Nanobody variants against UPF0235 protein FGU64_12710

We began with a nanobody of 123 residues that sat against its target, UPF0235 protein FGU64_12710, using all three CDR loops and part of its framework. The structures here were computed rather than measured, and every verdict on binding was a prediction drawn from a modeled interface.

The target sequence: MSGPVRPRDDGIDVFVRLTPKSSIDALEGVAEAADGSTHLKARVRAVPEKGAANAALEKLLAKVLGVPLSTVNVVAGGTSRLKTIRITGDAATLAHAVGRLTLG

The starting nanobody: QVQLVESGGGLVQPGGSLRLSCAASGFTVDLDFMTWVRQAPGKGPEWIATIFGKDNTFYDDSTKGRFTISRDNAKNTLYLQMTSLKPEDTALYYCAKIVFILDGGILRPLLYRGPGTQVTVSS

In silico complex, binder last:
């Protein structure tokens, strides 16, 4: 089963459905794709051109997780709304960051 | 219309067990970020566990192995199973749904939570 977060030796991969040209930048929940896979739902104001939407998504995730922007990279799904985001770092530390999102 | 109501708290001896419930109305708990948080008197809130998607669960190290988060989508209810309870687990426990908005470079969480259920661990 494909969840929205996959552990790696050097971090995590996060699977995101991105809606660009939105009125807000937000991480809103989880969606299920037709094939049963799940993705975090994200929206960004940025247009889907010249990498602007990908860059905005990287900034959003970095801020939400409290990790350096340099550790957050879109690695698949370039022009697609379905993105794979690789976040490098200690996997246990990253898992705690995800959990701590609820504290604000 | 969004409501979360926790129940199942109470007084329990050290080493005991409790199962907390969080009944949701006005939205479904399916897939979204749902979490348990506790707050002891005079202390800040402490994250316990989060569930999202079909099977992603994450736990704070202090309760890992003793506490289990789960949900029953048919009953629209989130659970926290607690075992091997200790006096330091004494706190108000509440569940929450969270959405994160980044506005002008400022992260602003929108938190929907219940009033909580008291857990007191004392001999």
């Amino acid at each position: 089963m494909s969840g929205p977060v996959r552990p790696r030796d050097d971090g995590i991969d996060v699977f995101v459905r991105l809606t660009p040209k939105s009125s807000i930048d937000a991480l809103e929940g989880v969606a299920e794709a037709a094939d049963g896979s799940t993705h975090l739902k994200a929206r960004v104001r940025a247009v889907p051109e010249k990498g602007a939407a990908n860059a905005a998504l990287e900034k959003l995730l970095a801020k939400v997780l409290g990790v350096p922007l340099s550790t957050v990279n879109v690695v698949a799904g370039g022009t697609s709304r379905l993105k794979t985001i690789r976040i490098t770092g200690d996997a246990a530390t990253l898992a705690h960051a995800v959990g701590r999102l609820t504290l604000g | 219309q969004v409501q979360l109501v926790e129940s199942g708290g109470g007084l329990v001896q050290p080493g005991g067990s409790l199962r907390l419930s969080c009944a949701a109305s006005g939205f479904t708990v399916d897939l979204d970020f749902m979490t348990w948080v506790r707050q002891a008197p005079g202390k800040g809130p402490e994250w316990i566990a989060t569930i999202f998607g079909k099977d992603n669960t994450f736990y704070d190290d202090s309760t890992k192995g003793r506490f289990t988060i789960s949900r029953d989508n048919a009953k629209n209810t989130l659970y926290l199973q607690m075992t091997s309870l200790k006096p330091e687990d004494t706190a108000l426990y509440y569940c929450a749904k969270i959405v994160f908005i980044l506005d002008g470079g400022i992260l602003r969480p929108l938190l929907y939570r219940g009033p909580g259920t008291q857990v007191t661990v004392s001999s």

Numbering ran sequentially along each chain, without an antibody scheme. In CDR1, F33 rested on target G29 and L40. In CDR2, F52 lay among target P4, V5, V30, L40 and V98, while K54 formed a salt bridge with target E32. Framework W47 met target G99 and L103. CDR3 made backbone hydrogen bonds to target D25 and L27, and its F100, L102 and L107 covered the target helix bearing L60, K63 and V64. Each variant was built on the running best and compared with it.

1. D32Y, in CDR1, was predicted to boost binding and became the running best. The aspartate had only grazed target G29 and V30, and the tyrosine lay just as lightly on target E28 and G29. Next door, binder L31 traded its packing against target V30 for a backbone hydrogen bond, so the benefit may have come from how the loop sat.

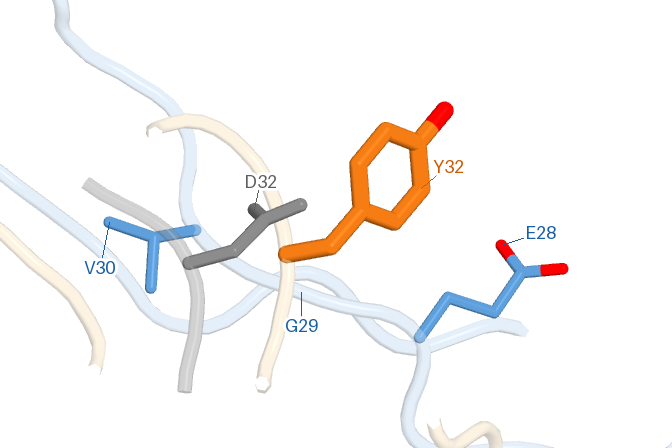
D32Y beside target E28, G29 and V30, with the old side chain in gray, the new one in orange and target residues in blue. These views use one predicted model apiece and draw its polar contacts as dashes; a bond that most other predictions lack is treated as absent in the text.

2. F52W, in CDR2, was predicted to diminish binding and was set aside. In the running best, the phenylalanine leaned on target V30. Tryptophan also reached target P4, L40, V98 and G99, hydrogen bonding to that glycine's backbone. These wider contacts did not explain the loss, though the larger ring may have fitted awkwardly.

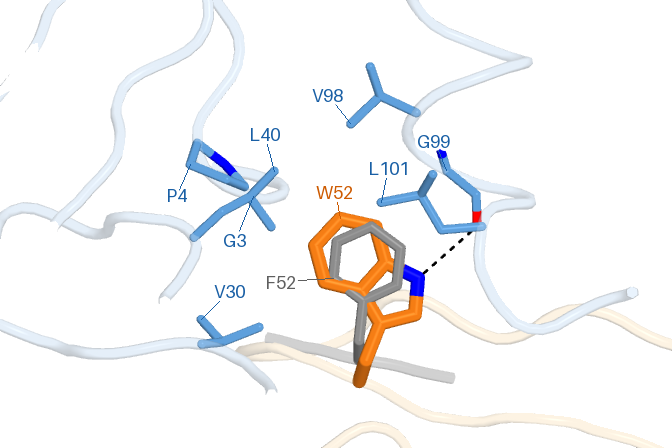
F52W with target P4, V30, L40, V98 and G99.

3. D30N in CDR1 and I98V in CDR3 together boosted predicted binding, and both were carried forward. The asparagine brushed target V30, where aspartate had held no steady contact. Valine, a carbon smaller than isoleucine, kept the contact with target T102. Neither mutation was tried alone, so the credit belonged to the pair.

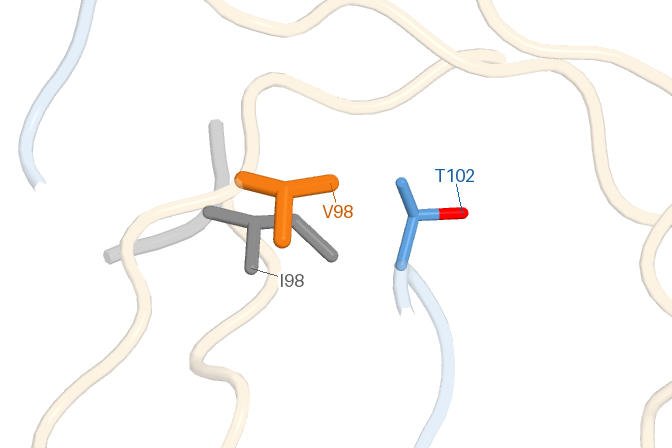
I98V beside target T102.

4. With V98A, in CDR3, predicted binding diminished, and valine stayed. Both side chains rested against target T102, so no lost partner accounted for the result. Alanine's lone methyl group probably filled the space less well.

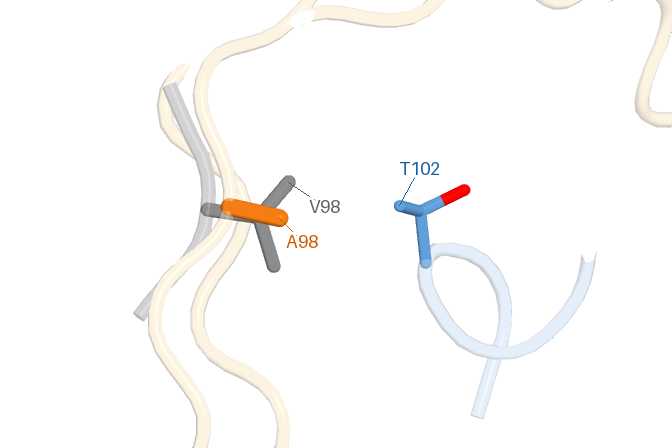
V98A next to target T102.

5. V98H, at the same position, was also predicted to diminish binding. Valine's contact with target T102 gave way to glancing touches on target E28, L101, T102 and L103. Taken with alanine, this larger, polar ring suggested a site suited to a medium-sized aliphatic side chain.

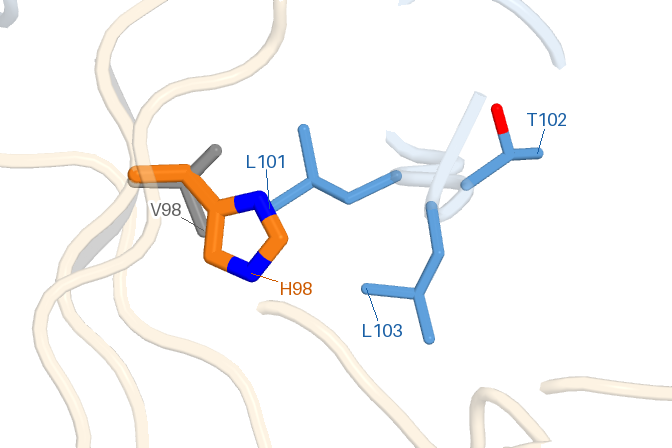
V98H with target L101, T102 and L103.

6. Back in CDR1, Y32R diminished predicted binding. Tyrosine had skimmed target E28, G29 and V30, whereas arginine brought its positive charge close to target K41. Repulsion between them was a plausible cost, and tyrosine was retained.

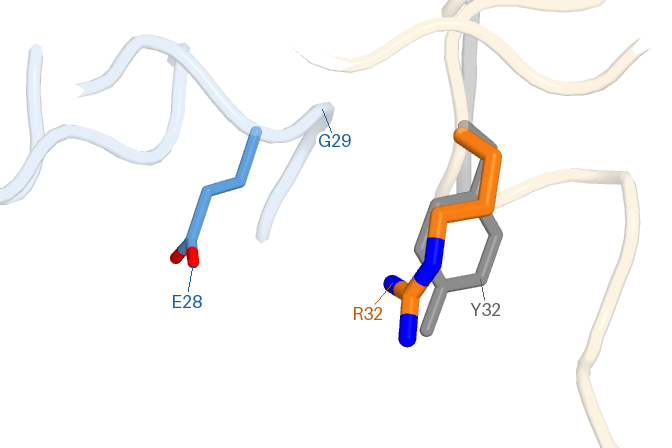
Y32R near target E28 and G29.

7. F100L, in CDR3, left predicted binding essentially unchanged, and the running best kept phenylalanine. Leucine preserved the backbone hydrogen bond to target L27 and the contacts with target L27, V64 and L101. It let go of target T102, which binder T35 picked up. In this setting, a sizeable hydrophobic side chain seemed sufficient, with or without a ring.

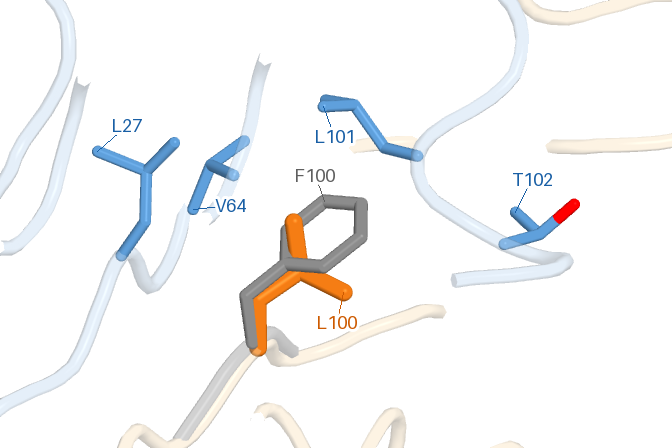
F100L among target L27, V64, L101 and T102.

8. Y32I, in CDR1, was predicted to diminish binding sharply and was dropped. Isoleucine grazed target E28 and G29 much as tyrosine had, so the contacts offered little explanation. One possibility was that a side chain branched so close to the backbone disturbed the loop's shape.

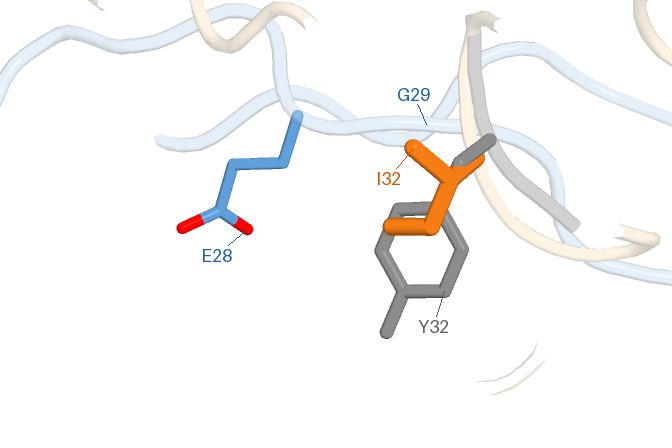
Y32I alongside target E28 and G29.

9. F58V, in CDR2, was predicted to boost binding greatly and gave us a new running best. Phenylalanine had rested on target A95, while valine lay against target H96, G99 and R100. The framework's contacts shifted too: P45 met target L103, and W47 exchanged target H96 and G99 for L101. Removing the bulky ring may have let this end of the target settle more snugly against the nanobody.

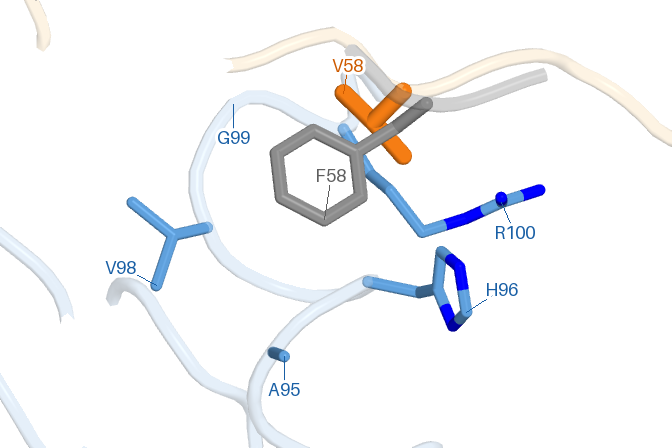
F58V with target A95, H96, V98, G99 and R100.

10. L107D, in CDR3, greatly diminished predicted binding and was not kept. Leucine had covered target K63 and V64, but the variant could not be placed reliably, leaving its contacts unknown. A short, charged aspartate was probably a poor match for valine and the hydrocarbon stem of lysine, despite that lysine's positive tip.

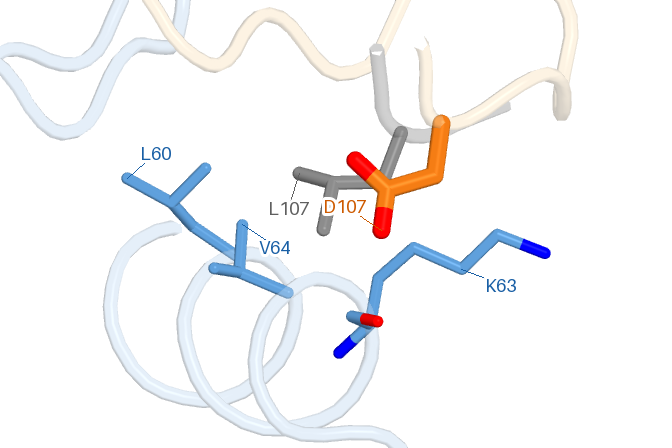
L107D with target L60, K63 and V64.

11. Pairing F100L with L111N, both in CDR3, was predicted to diminish binding severely, and neither was retained. Binder L100 kept the backbone bond to target L27, but its side chain met target V64 and L101 rather than L27, G99 and L101. Binder L111 had lain against target L101, whereas asparagine only brushed target T102. Since F100L alone had been neutral, suspicion fell on the polar L111N, although that earlier comparison preceded F58V and could not settle the matter.

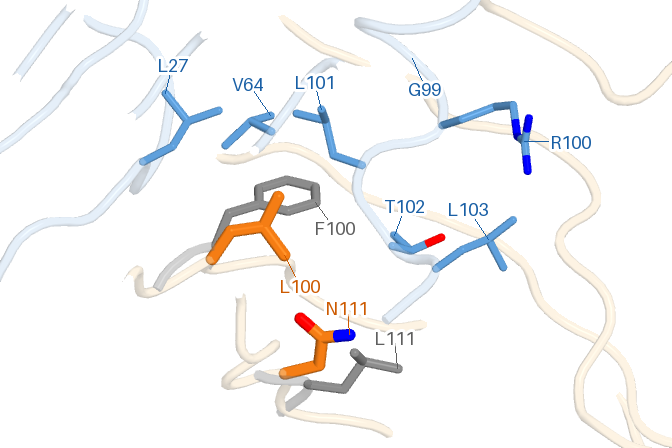
F100L and L111N with target L27, V64, G99, L101 and T102.

12. With V58Y, in CDR2, binding was predicted to diminish, so valine remained. Tyrosine left target H96, G99 and R100 for A95, where phenylalanine had sat, and the framework contacts gained with valine disappeared. The similar behavior of both aromatic residues supported the idea that this position preferred a compact side chain.

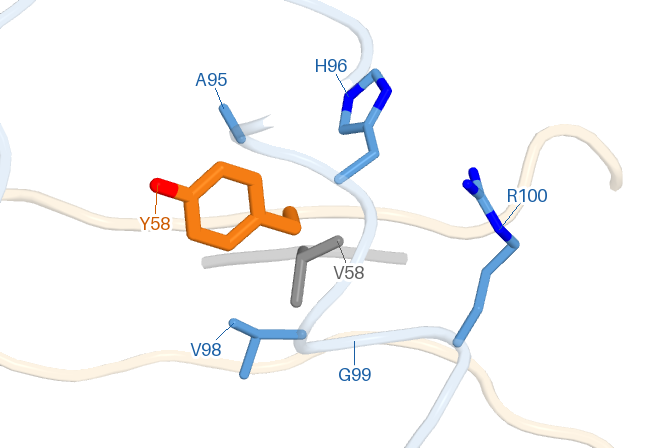
V58Y beside target A95, H96, V98, G99 and R100.

13. G105Y, in CDR3, diminished predicted binding by a wide margin, and glycine stayed. The backbone hydrogen bond to target K63 survived, and the ring added contact with target K59. Farther away, binder F33, P45 and W47 lost target G99, L103 and L101, respectively, but those losses recurred with unrelated mutations and said little about this site. The loop may have needed backbone angles that glycine adopts most easily.

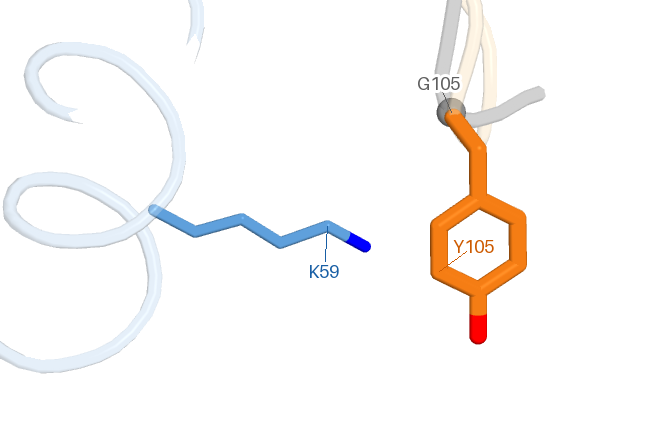
G105Y next to target K59.

14. F52M and D55H, both in CDR2, were together predicted to diminish binding steeply and were discarded. Phenylalanine had nestled among target P4, V5, V30, L40 and V98, of which methionine retained only V98. Binder position 55 made no steady contact before or after. Poorer filling of the hydrophobic patch was a likely contributor, though the mutations were not separated.

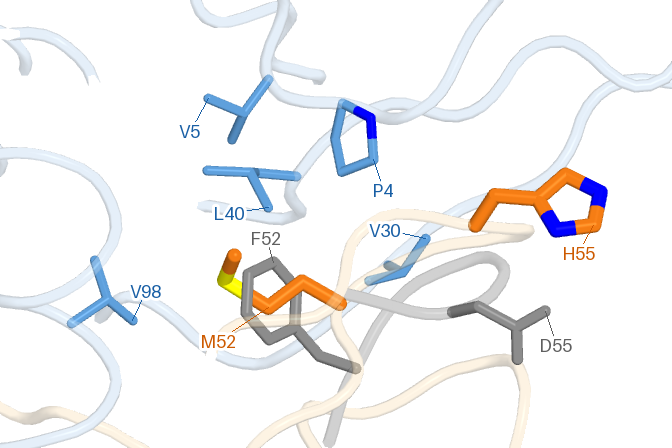
F52M and D55H with target P4, V5, V30, L40 and V98.

15. For L102F, in CDR3, the prediction was greatly diminished binding, so leucine was kept. Phenylalanine preserved the backbone bond to target D25 and the contacts with target L60 and K63, and it also pressed against D25. Binder D103 even gained a salt bridge to target R45, although binder T50 lost its hydrogen bond to target G99. The local contacts did not explain the drop, but extra bulk may have shifted the wider interface.

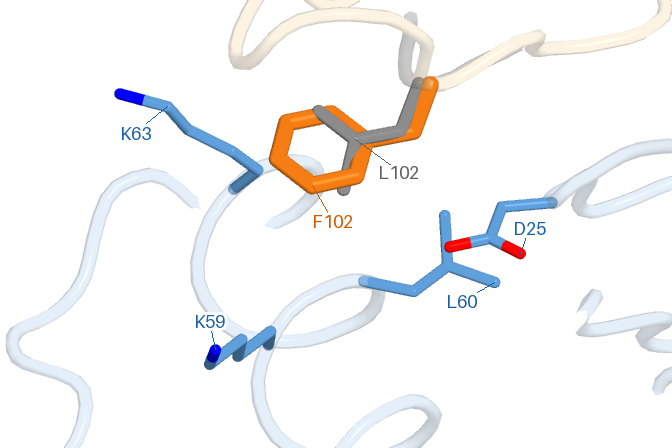
L102F among target D25, K59, L60 and K63.

16. G53H in CDR2, combined with G105R in CDR3, was predicted to diminish binding sharply, and the running best stood. Binder G53 had just skirted target P4 and V30, while G105 had hydrogen bonded through its backbone to target K63. No trustworthy arrangement of the new complex emerged, so crowding or backbone strain at either former glycine remained conjecture.

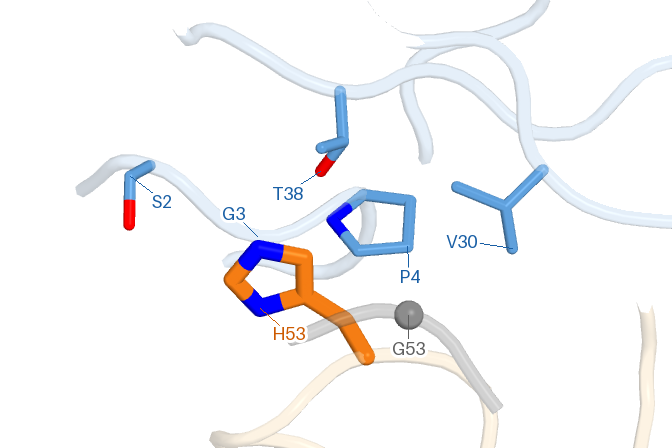
G53H near target S2, G3, P4, V30 and T38.

17. T50L in CDR2 and L102D in CDR3 together diminished predicted binding greatly, and neither was adopted. Threonine had hydrogen bonded to the backbone of target G99, whereas leucine, lacking a hydroxyl, rested on target V98. Binder D102 kept the backbone bond to target D25 and gained a salt bridge with target K63 and a backbone hydrogen bond to target R45. However, it lost target L60 and placed its negative charge near target D25. Either mutation could have outweighed the new polar contacts.

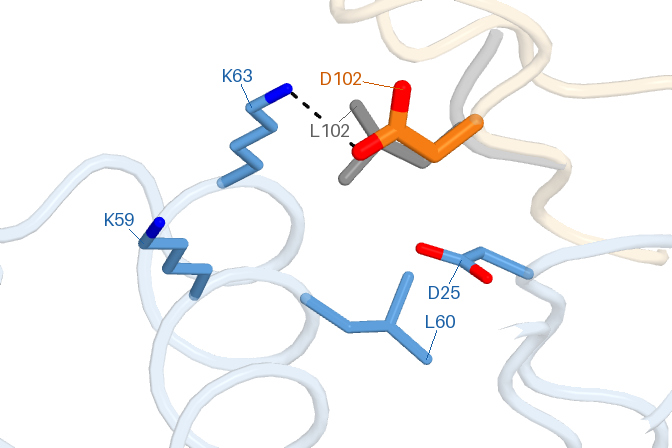
L102D with target D25, K59, L60 and K63.

The best design overall was variant 9, which carried D30N, D32Y, F58V and I98V. It was predicted to bind far better than the starting nanobody, and its interface was modeled with confidence.

Its sequence: QVQLVESGGGLVQPGGSLRLSCAASGFTVNLYFMTWVRQAPGKGPEWIATIFGKDNTVYDDSTKGRFTISRDNAKNTLYLQMTSLKPEDTALYYCAKVVFILDGGILRPLLYRGPGTQVTVSS

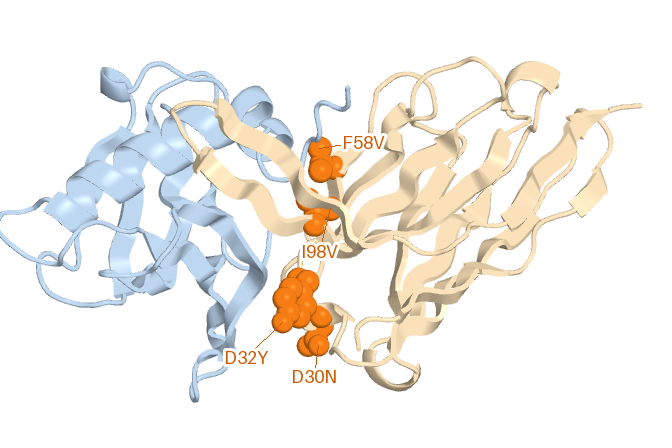
The whole final complex, with the target in pale blue, the binder in pale orange and the side chains that differ from the start as orange spheres.

So what did this target want from a binder? The predictions favored hydrophobic side chains of fitting size. Binder F52 covered the patch around target V30 and L40, and binder L102 and L107 lay along the target helix at L60, K63 and V64. Binder F100 and L111 met target L101, with leucine tolerated at position 100 when tried alone. Backbone hydrogen bonds from binder L31, F100 and L102 tied the loops to target V30, L27 and D25.

Toward the target's C-terminal end, the predictions favored compact valines at binder positions 58 and 98. In the best design, these were accompanied by framework V37, P45 and W47 around target L103, a hydrogen bond from binder T50 to target G99, and a salt bridge from binder D60 to target R100. Tyrosine fared best at binder position 32 despite its light contact, and glycine was preferred at 105.

The choices to avoid in the binder, by these predictions, were aromatic rings at 58, 102 and 105, tryptophan at 52, alanine or histidine at 98, arginine or isoleucine at 32, and negative charge in place of the helix-facing leucines. Added contacts alone were an unreliable guide, since several larger side chains touched more of the target and were still predicted to diminish binding.